Design review: a minibinder for a Paenibacillus Tubby C-terminal domain-containing protein

The starting design is a 63-residue minibinder that lays its first strand along a target strand and rests a helix on the neighbouring nonpolar surface. The target is a Tubby C-terminal domain-containing protein from Paenibacillus, possibly just one domain of it.

Target sequence: MSLEGRHIHSELHVKIMDSSPWLGRRKWAITTMREGRESLSFLKDRSKIATHPRLIWTNEEHEYVIAKDPLNRTTTISDSCSHAVVGEIAKVPGGKLNQRELVIYDNALCPLVLPCIDRIMKTIY

Starting binder: MPTRIIVEIDEKGNARGRVVERSPSMSPIEAMMIAALAAQIMAENEKEAKKKEQEYTVVSEEN

Computed backbone of the complex, before any changes:
Amino acid sequence: MSLEGRHIHSELHVKIMDSSPWLGRRKWAITTMREGRESLSFLKDRSKIATHPRLIWTNEEHEYVIAKDPLNRTTTISDSCSHAVVGEIAKVPGGKLNQRELVIYDNALCPLVLPCIDRIMKTIY
Amino acid sequence: MPTRIIVEIDEKGNARGRVVERSPSMSPIEAMMIAALAAQIMAENEKEAKKKEQEYTVVSEEN
Repeated sequence: MSLEGRHIHSELHVKIMDSSPWLGRRKWAITTMREGRESLSFLKDRSKIATHPRLIWTNEEHEYVIAKDPLNRTTTISDSCSHAVVGEIAKVPGGKLNQRELVIYDNALCPLVLPCIDRIMKTIY
Repeated sequence: MPTRIIVEIDEKGNARGRVVERSPSMSPIEAMMIAALAAQIMAENEKEAKKKEQEYTVVSEEN
């Protein structure tokens, strides 16, 4: 298991470790520290084509799909069962080109996880 | 109520995050820390996306 990603603050950070098998699709383990609590979750690559990254993020309670539209670079996270969008990174409506917006609809999710996963999606290309 | 954070990158690469909406269940201190950290991460992601676009353009023109 290799260590990837890092820490930003001792009480609030996301660590990502590559746990990919020698054969098969890429996998990662994600450790999140939030409010003094550490949690472990897992991320798996399930992309069908490289231009449309699709990852499955699983914690003990829920499974999420993260997908990115390369044309507008919008990244969404959705509940795997209900298909409800629970967060996104997108262009600010009516905003300047150098602006992006992070929206999290479910506060139980650590908002830093989506930006970190978005960074991992770039490494798959 | 969602949490919304707007991230700006200036031309020098400095990132700034601003909380425009905060879920009542998130403390103000945590929201400010998340905005700063998210801005840094998202700015790095946007730099990489723009770099890849410019690399394609430069290779095509090759001046």

All structures and binding changes described here are computed predictions, and none has been confirmed by measurement.

Binder T3, I5, V7 and I9 form backbone hydrogen bonds with target I104, L102, R100 and N98, respectively. In the binder's first helix, M33, I34, L37, I41 and M42 cover a patch that includes target L12, P111, L112 and P115. Salt bridges join binder R4 to target E101, binder E30 to target R34, and binder E44 to target R119. Every change is made to the binder, starting from the incumbent, the best design so far.

Mutant 1. After K to R at position 50, the binder is predicted to bind about as before. Neither side chain at this second-helix position keeps hold of the target, and both are positive, so the interface probably sees little difference. The starting design remains the incumbent.

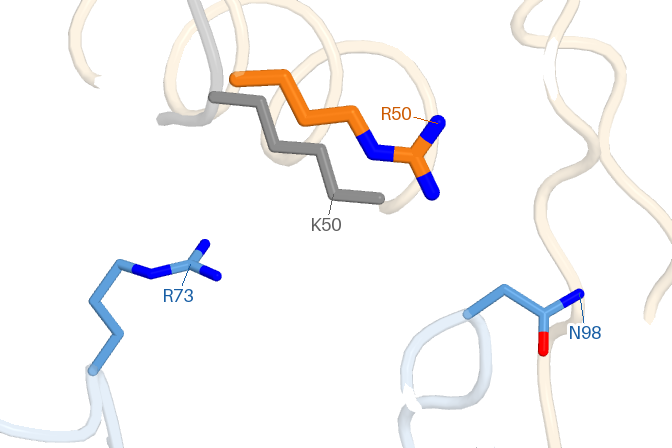
K to R at position 50 near target R73 and N98, with the old side chain gray, the new one orange and target residues blue. Throughout, dashed lines are the polar contacts of just the one model drawn; the text follows the consensus of the predictions, so the two can differ.

Mutant 2. For T to H at position 3 with E to Y at position 8, we'd expect weaker binding than the incumbent's. In the first strand, H3 keeps the backbone bond to target I104 and reaches P111. Y8 still touches target Q99 but no longer hydrogen-bonds to it, and binder I9 loses its backbone pairing with target N98. Fraying at that end may be the cost, though neither change is tested alone. Both are dropped.

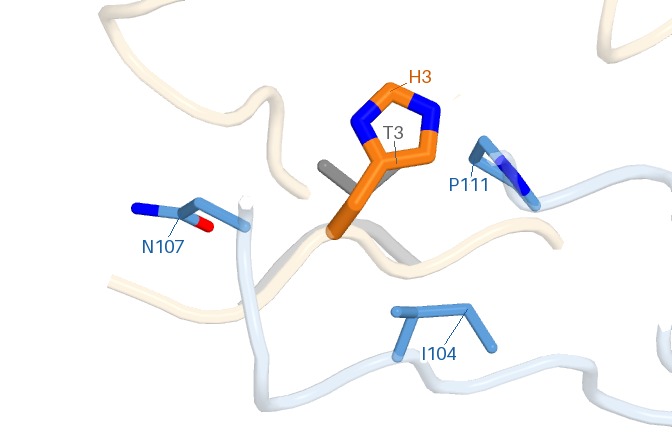
T to H at position 3, with target I104, N107 and P111.

Mutant 3. With L to I at position 37 and A to H at position 38, the models suggest the binder may well bind less avidly. L37 sits against target I8, L12 and L112, whereas the beta-branched I37 only grazes L112 and P115. Next along the helix, H38 reaches further than alanine, touching target L102 and P115 and hydrogen-bonding to D118. These gains apparently fail to repay the lost nonpolar contact, and the pair is set aside.

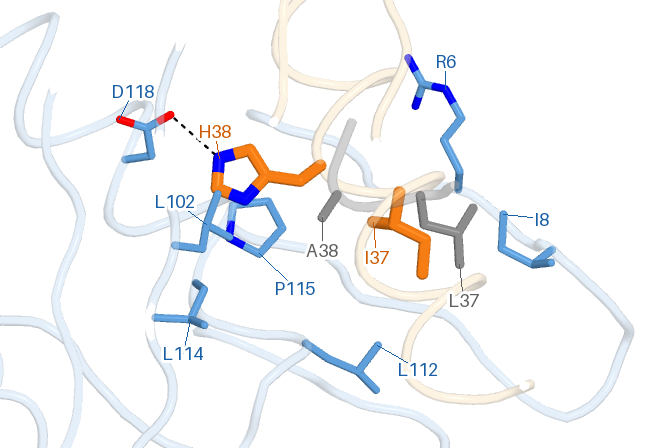
L to I at position 37 and A to H at position 38, with target residues including I8, L102, L112, P115 and D118.

Mutant 4. After V to D at position 7, predicted binding is looser. The backbone bond to target R100 survives, but the binder moves and its L37 leaves target L112. Aspartate is a poor strand former and costly to shield from water, either of which could unsettle this strand. V7 stays.

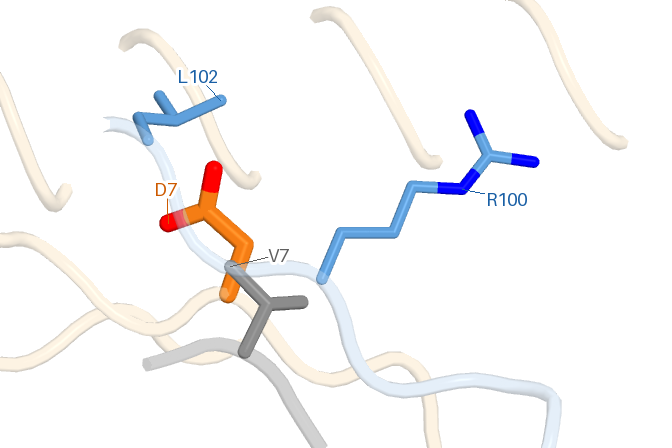
V to D at position 7, with target R100 and L102.

Mutant 5. For E to K at position 30, we'd expect binding to fall below the incumbent's. This first-helix glutamate bridges to target R34, despite lying near the acidic E35. Lysine turns that attraction into a meeting of like charges, a plausible cause of the decline. The binder also resettles, losing the bridge from its E44 to target R119. E30 is retained.

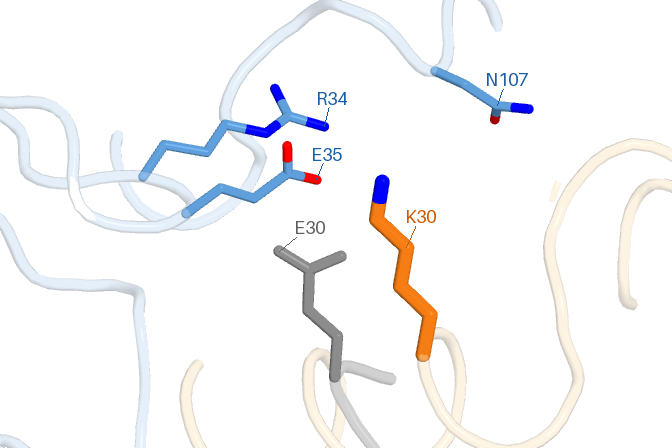
E to K at position 30, with target R34, E35 and N107.

Mutant 6. With V to T at position 20, the binder is predicted to bind more avidly. This second-strand residue only brushes target E101, before and after, so its own contacts do not explain the gain. In the adjusted pose, binder I6 meets target E101 and binder M42 meets target D118, while binder I5 loses side-chain contact with target L102. This mutant becomes the incumbent.

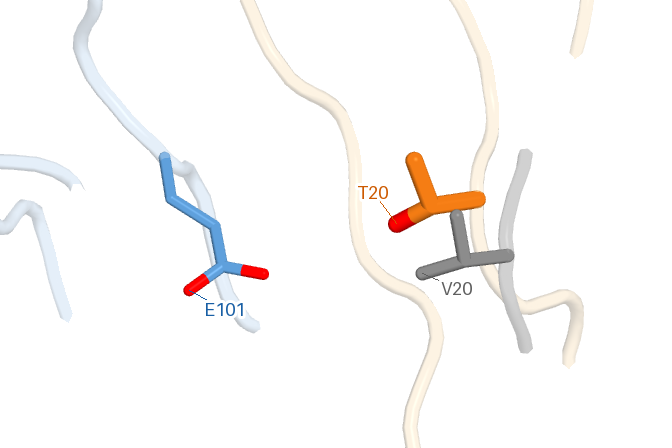
V to T at position 20, with target E101.

Mutant 7. After P to Q at position 2 and I to T at position 9, the binder is expected to bind more loosely. The changes bracket the first strand. Proline touches target V103 and Y105, glutamine only Y105, while T9 preserves the pairing with target N98. The binder shifts and its I6 parts from target E101. Reduced nonpolar contact may be responsible, but the two effects cannot be separated. Neither change is kept.

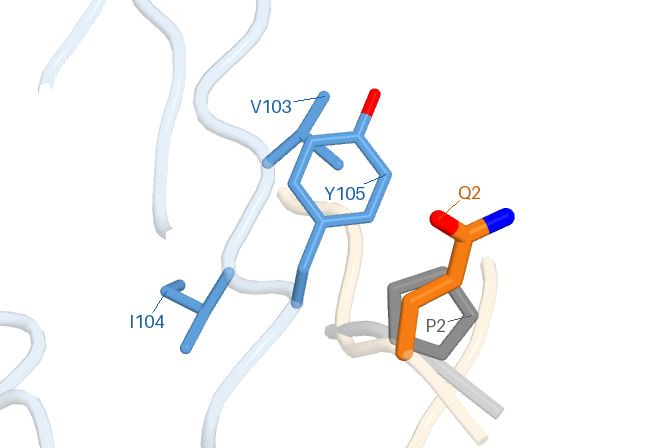
P to Q at position 2, with target V103, I104 and Y105.

Mutant 8. For Y to F at position 56 with V to T at position 59, we'd expect binding on par with the incumbent's. Although the pose moves, neither third-strand position has a lasting target contact before or after, which fits the unchanged outcome. The incumbent stands.

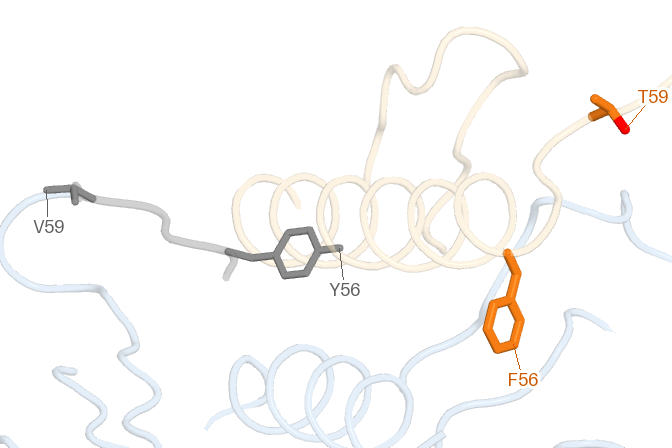
Y to F at position 56 and V to T at position 59, with the old binder laid onto the new pose and no target residue close enough to draw.

Mutant 9. With E to R at position 8 and K to I at position 52, computed binding is weaker. R8 keeps the glutamate's contact with target Q99 but brings a positive charge up against K96, and the binder shifts. Loop position 52 stays clear of the target with either side chain. Repulsion at position 8 is therefore the likelier cause, though it is not isolated. Both changes are discarded.

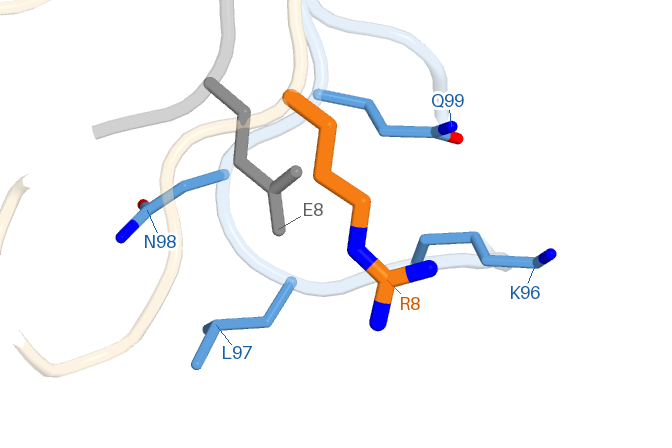
E to R at position 8, with target K96, L97, N98 and Q99.

Mutant 10. After R to E at position 4 and E to R at position 8, the binder is predicted to bind far more loosely. No reliable bound arrangement emerges, so the new contacts are unknown. In the incumbent, R4 lies against target V103 and bridges to E101. A glutamate there would presumably repel E101, compounding the charge conflict R8 shows in mutant 9. The incumbent is unchanged.

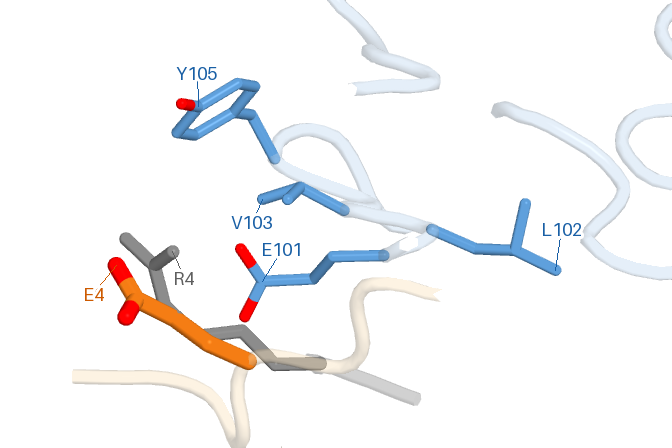
R to E at position 4, with the mutant laid onto the earlier design's pose beside target E101, L102, V103 and Y105.

Mutant 11. For E to V at position 53 with V to T at position 59, we'd expect stronger binding than the incumbent's. Both third-strand positions, previously free of the target, now engage it: V53 lies against target K15 and M17, and T59 against E11. Binder L37 and I41 also reach target V14. Valine favors strands and may help seat this one. T59 brings no gain in mutant 8, which hints at V53 without isolating it. Both changes carry forward.

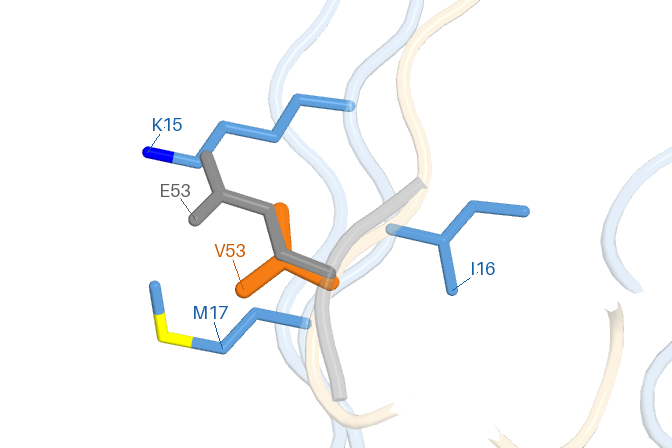
E to V at position 53, with target K15, I16 and M17.

Mutant 12. With I to H at position 6, the models suggest the binder may well bind just as before. Histidine keeps this first-strand position's contact with target V92 and exchanges E101 for Q99, seemingly an even trade. The incumbent keeps I6.

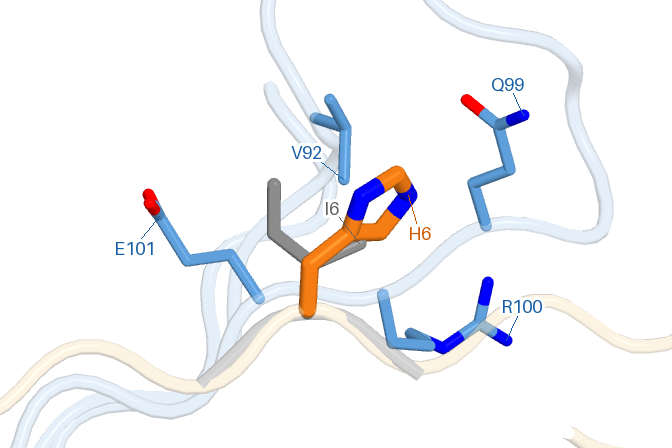
I to H at position 6, with target V92, Q99, R100 and E101.

Mutant 13. After Y to F at position 56 and S to H at position 60, predicted binding is tighter. In the incumbent, these third-strand positions now pair through the backbone with target V14 and S10, and both pairings persist. F56 gives up tyrosine's hydrogen bond to target R119 and instead rests against V14 and R119. H60 adds no contact, while binder E8 gains a salt bridge to target K96. The ring's fit may matter now that the strand is engaged, unlike in mutant 8, but credit belongs to the pair. Both are adopted.

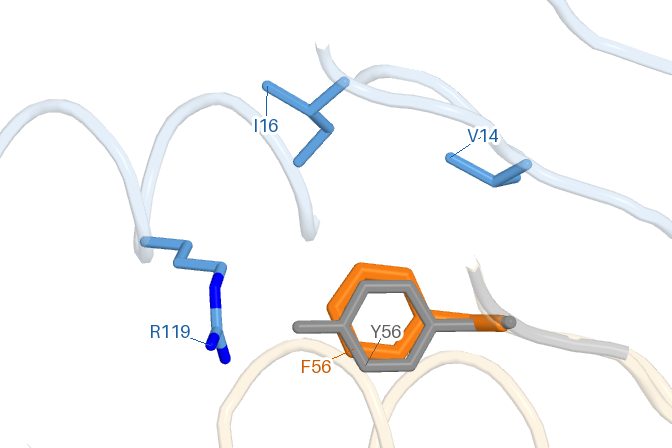
Y to F at position 56, with target V14, I16 and R119.

Mutant 14. For T to P at position 3 with V to A at position 53, we'd expect binding weaker than the incumbent's. P3 holds the backbone bond to target I104 but lacks the hydroxyl that bonds to N107, and binder S23, S25 and M26 also let go of N107. The smaller A53 keeps target M17 but loses K15. Either loss could account for the result, and both changes are dropped.

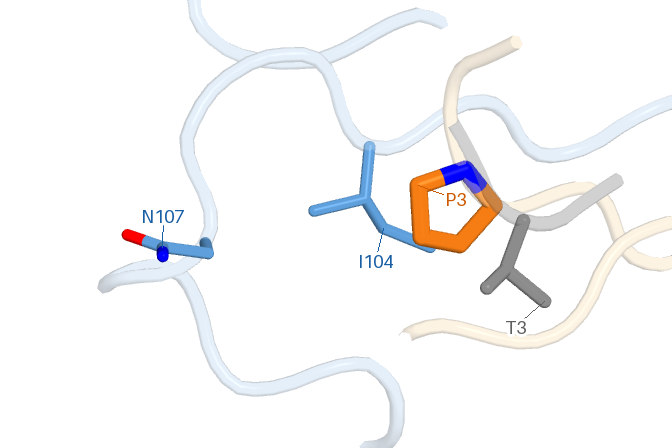
T to P at position 3, with target I104 and N107.

Mutant 15. With M to F at position 42 and E to D at position 55, the binder is predicted to bind far less avidly. At the end of the first helix, flexible M42 fits among target R100, L102, P115 and D118. The rigid F42 reaches I89 but loses L102, D118 and a backbone bond to K122. In the third strand, the shorter D55 forfeits glutamate's hydrogen bond to target H13 and its contact with K15. The binder shifts, and disturbing two regions at once may explain the large drop. Neither change is kept.

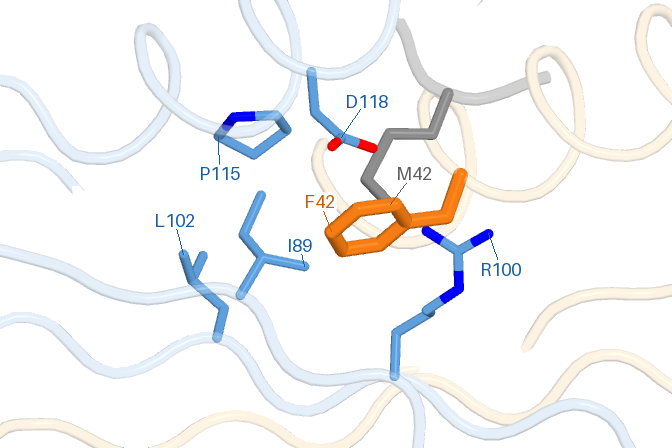
M to F at position 42, with target I89, R100, L102, P115 and D118.

Mutant 16. After F to L at position 56, the binder is expected to bind more loosely. Leucine retains the backbone pairing with target V14 but loses the side-chain contacts with V14 and R119, along with the bond to H13. This single change suggests that the site needs an aromatic ring's breadth as well as nonpolar character. F56 stays.

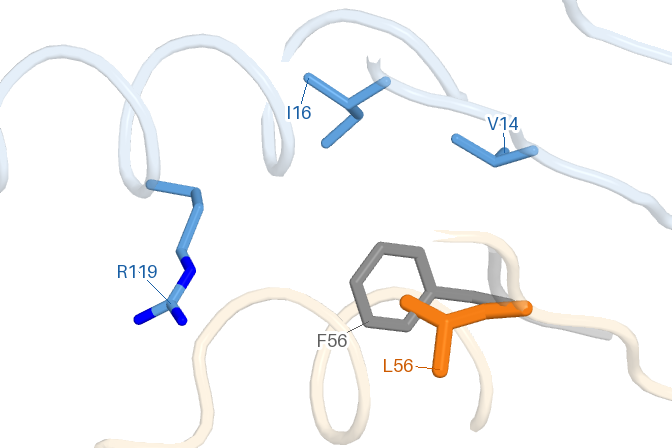
F to L at position 56, with target V14, I16 and R119.

The best design overall is mutant 13, which is predicted to bind far better than the start. It carries V to T at position 20, E to V at position 53, Y to F at position 56, V to T at position 59 and S to H at position 60.

Final binder: MPTRIIVEIDEKGNARGRVTERSPSMSPIEAMMIAALAAQIMAENEKEAKKKVQEFTVTHEEN

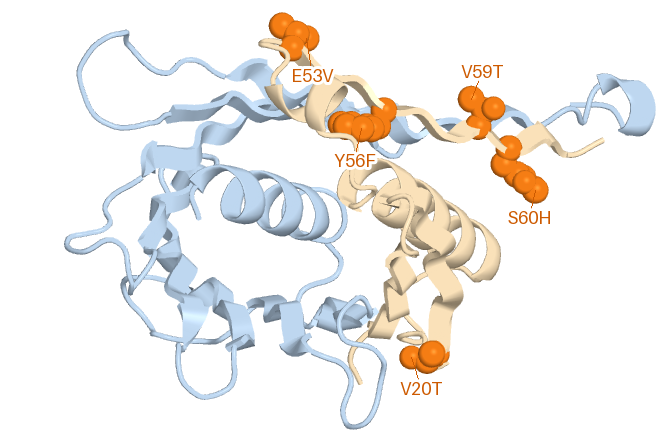
The final complex, with the target pale blue, the binder pale orange and side chains that differ from the start as orange spheres.

The predictions favor a binder that pairs with two target strands. Binder positions 3 to 9 run along target N98 to I104, and positions 52 to 62 along target I8 to D18. The first pairing is best served by valine at 7, threonine at 3 near target N107, arginine at 4 facing E101, and glutamate at 8 facing K96 and Q99. Position 6 accepts isoleucine or histidine. The second does best with valine at 53, a full-length glutamate at 55 reaching target H13, and phenylalanine at 56 against V14 and R119.

In the helix, the models favor leucine at 37 and methionine at 42 over the patch around target L12, L102 and P115, with glutamate at 30 opposite R34. Threonine at 20 is also favored, for reasons that remain unclear. They argue against reversing the charges at 4, 8 or 30, placing aspartate at 7, shrinking the side chains at 53, 55 or 56, and putting rings at 38 or 42. Several of these cautions come from paired changes and are less certain than those for positions 7, 30 and 56.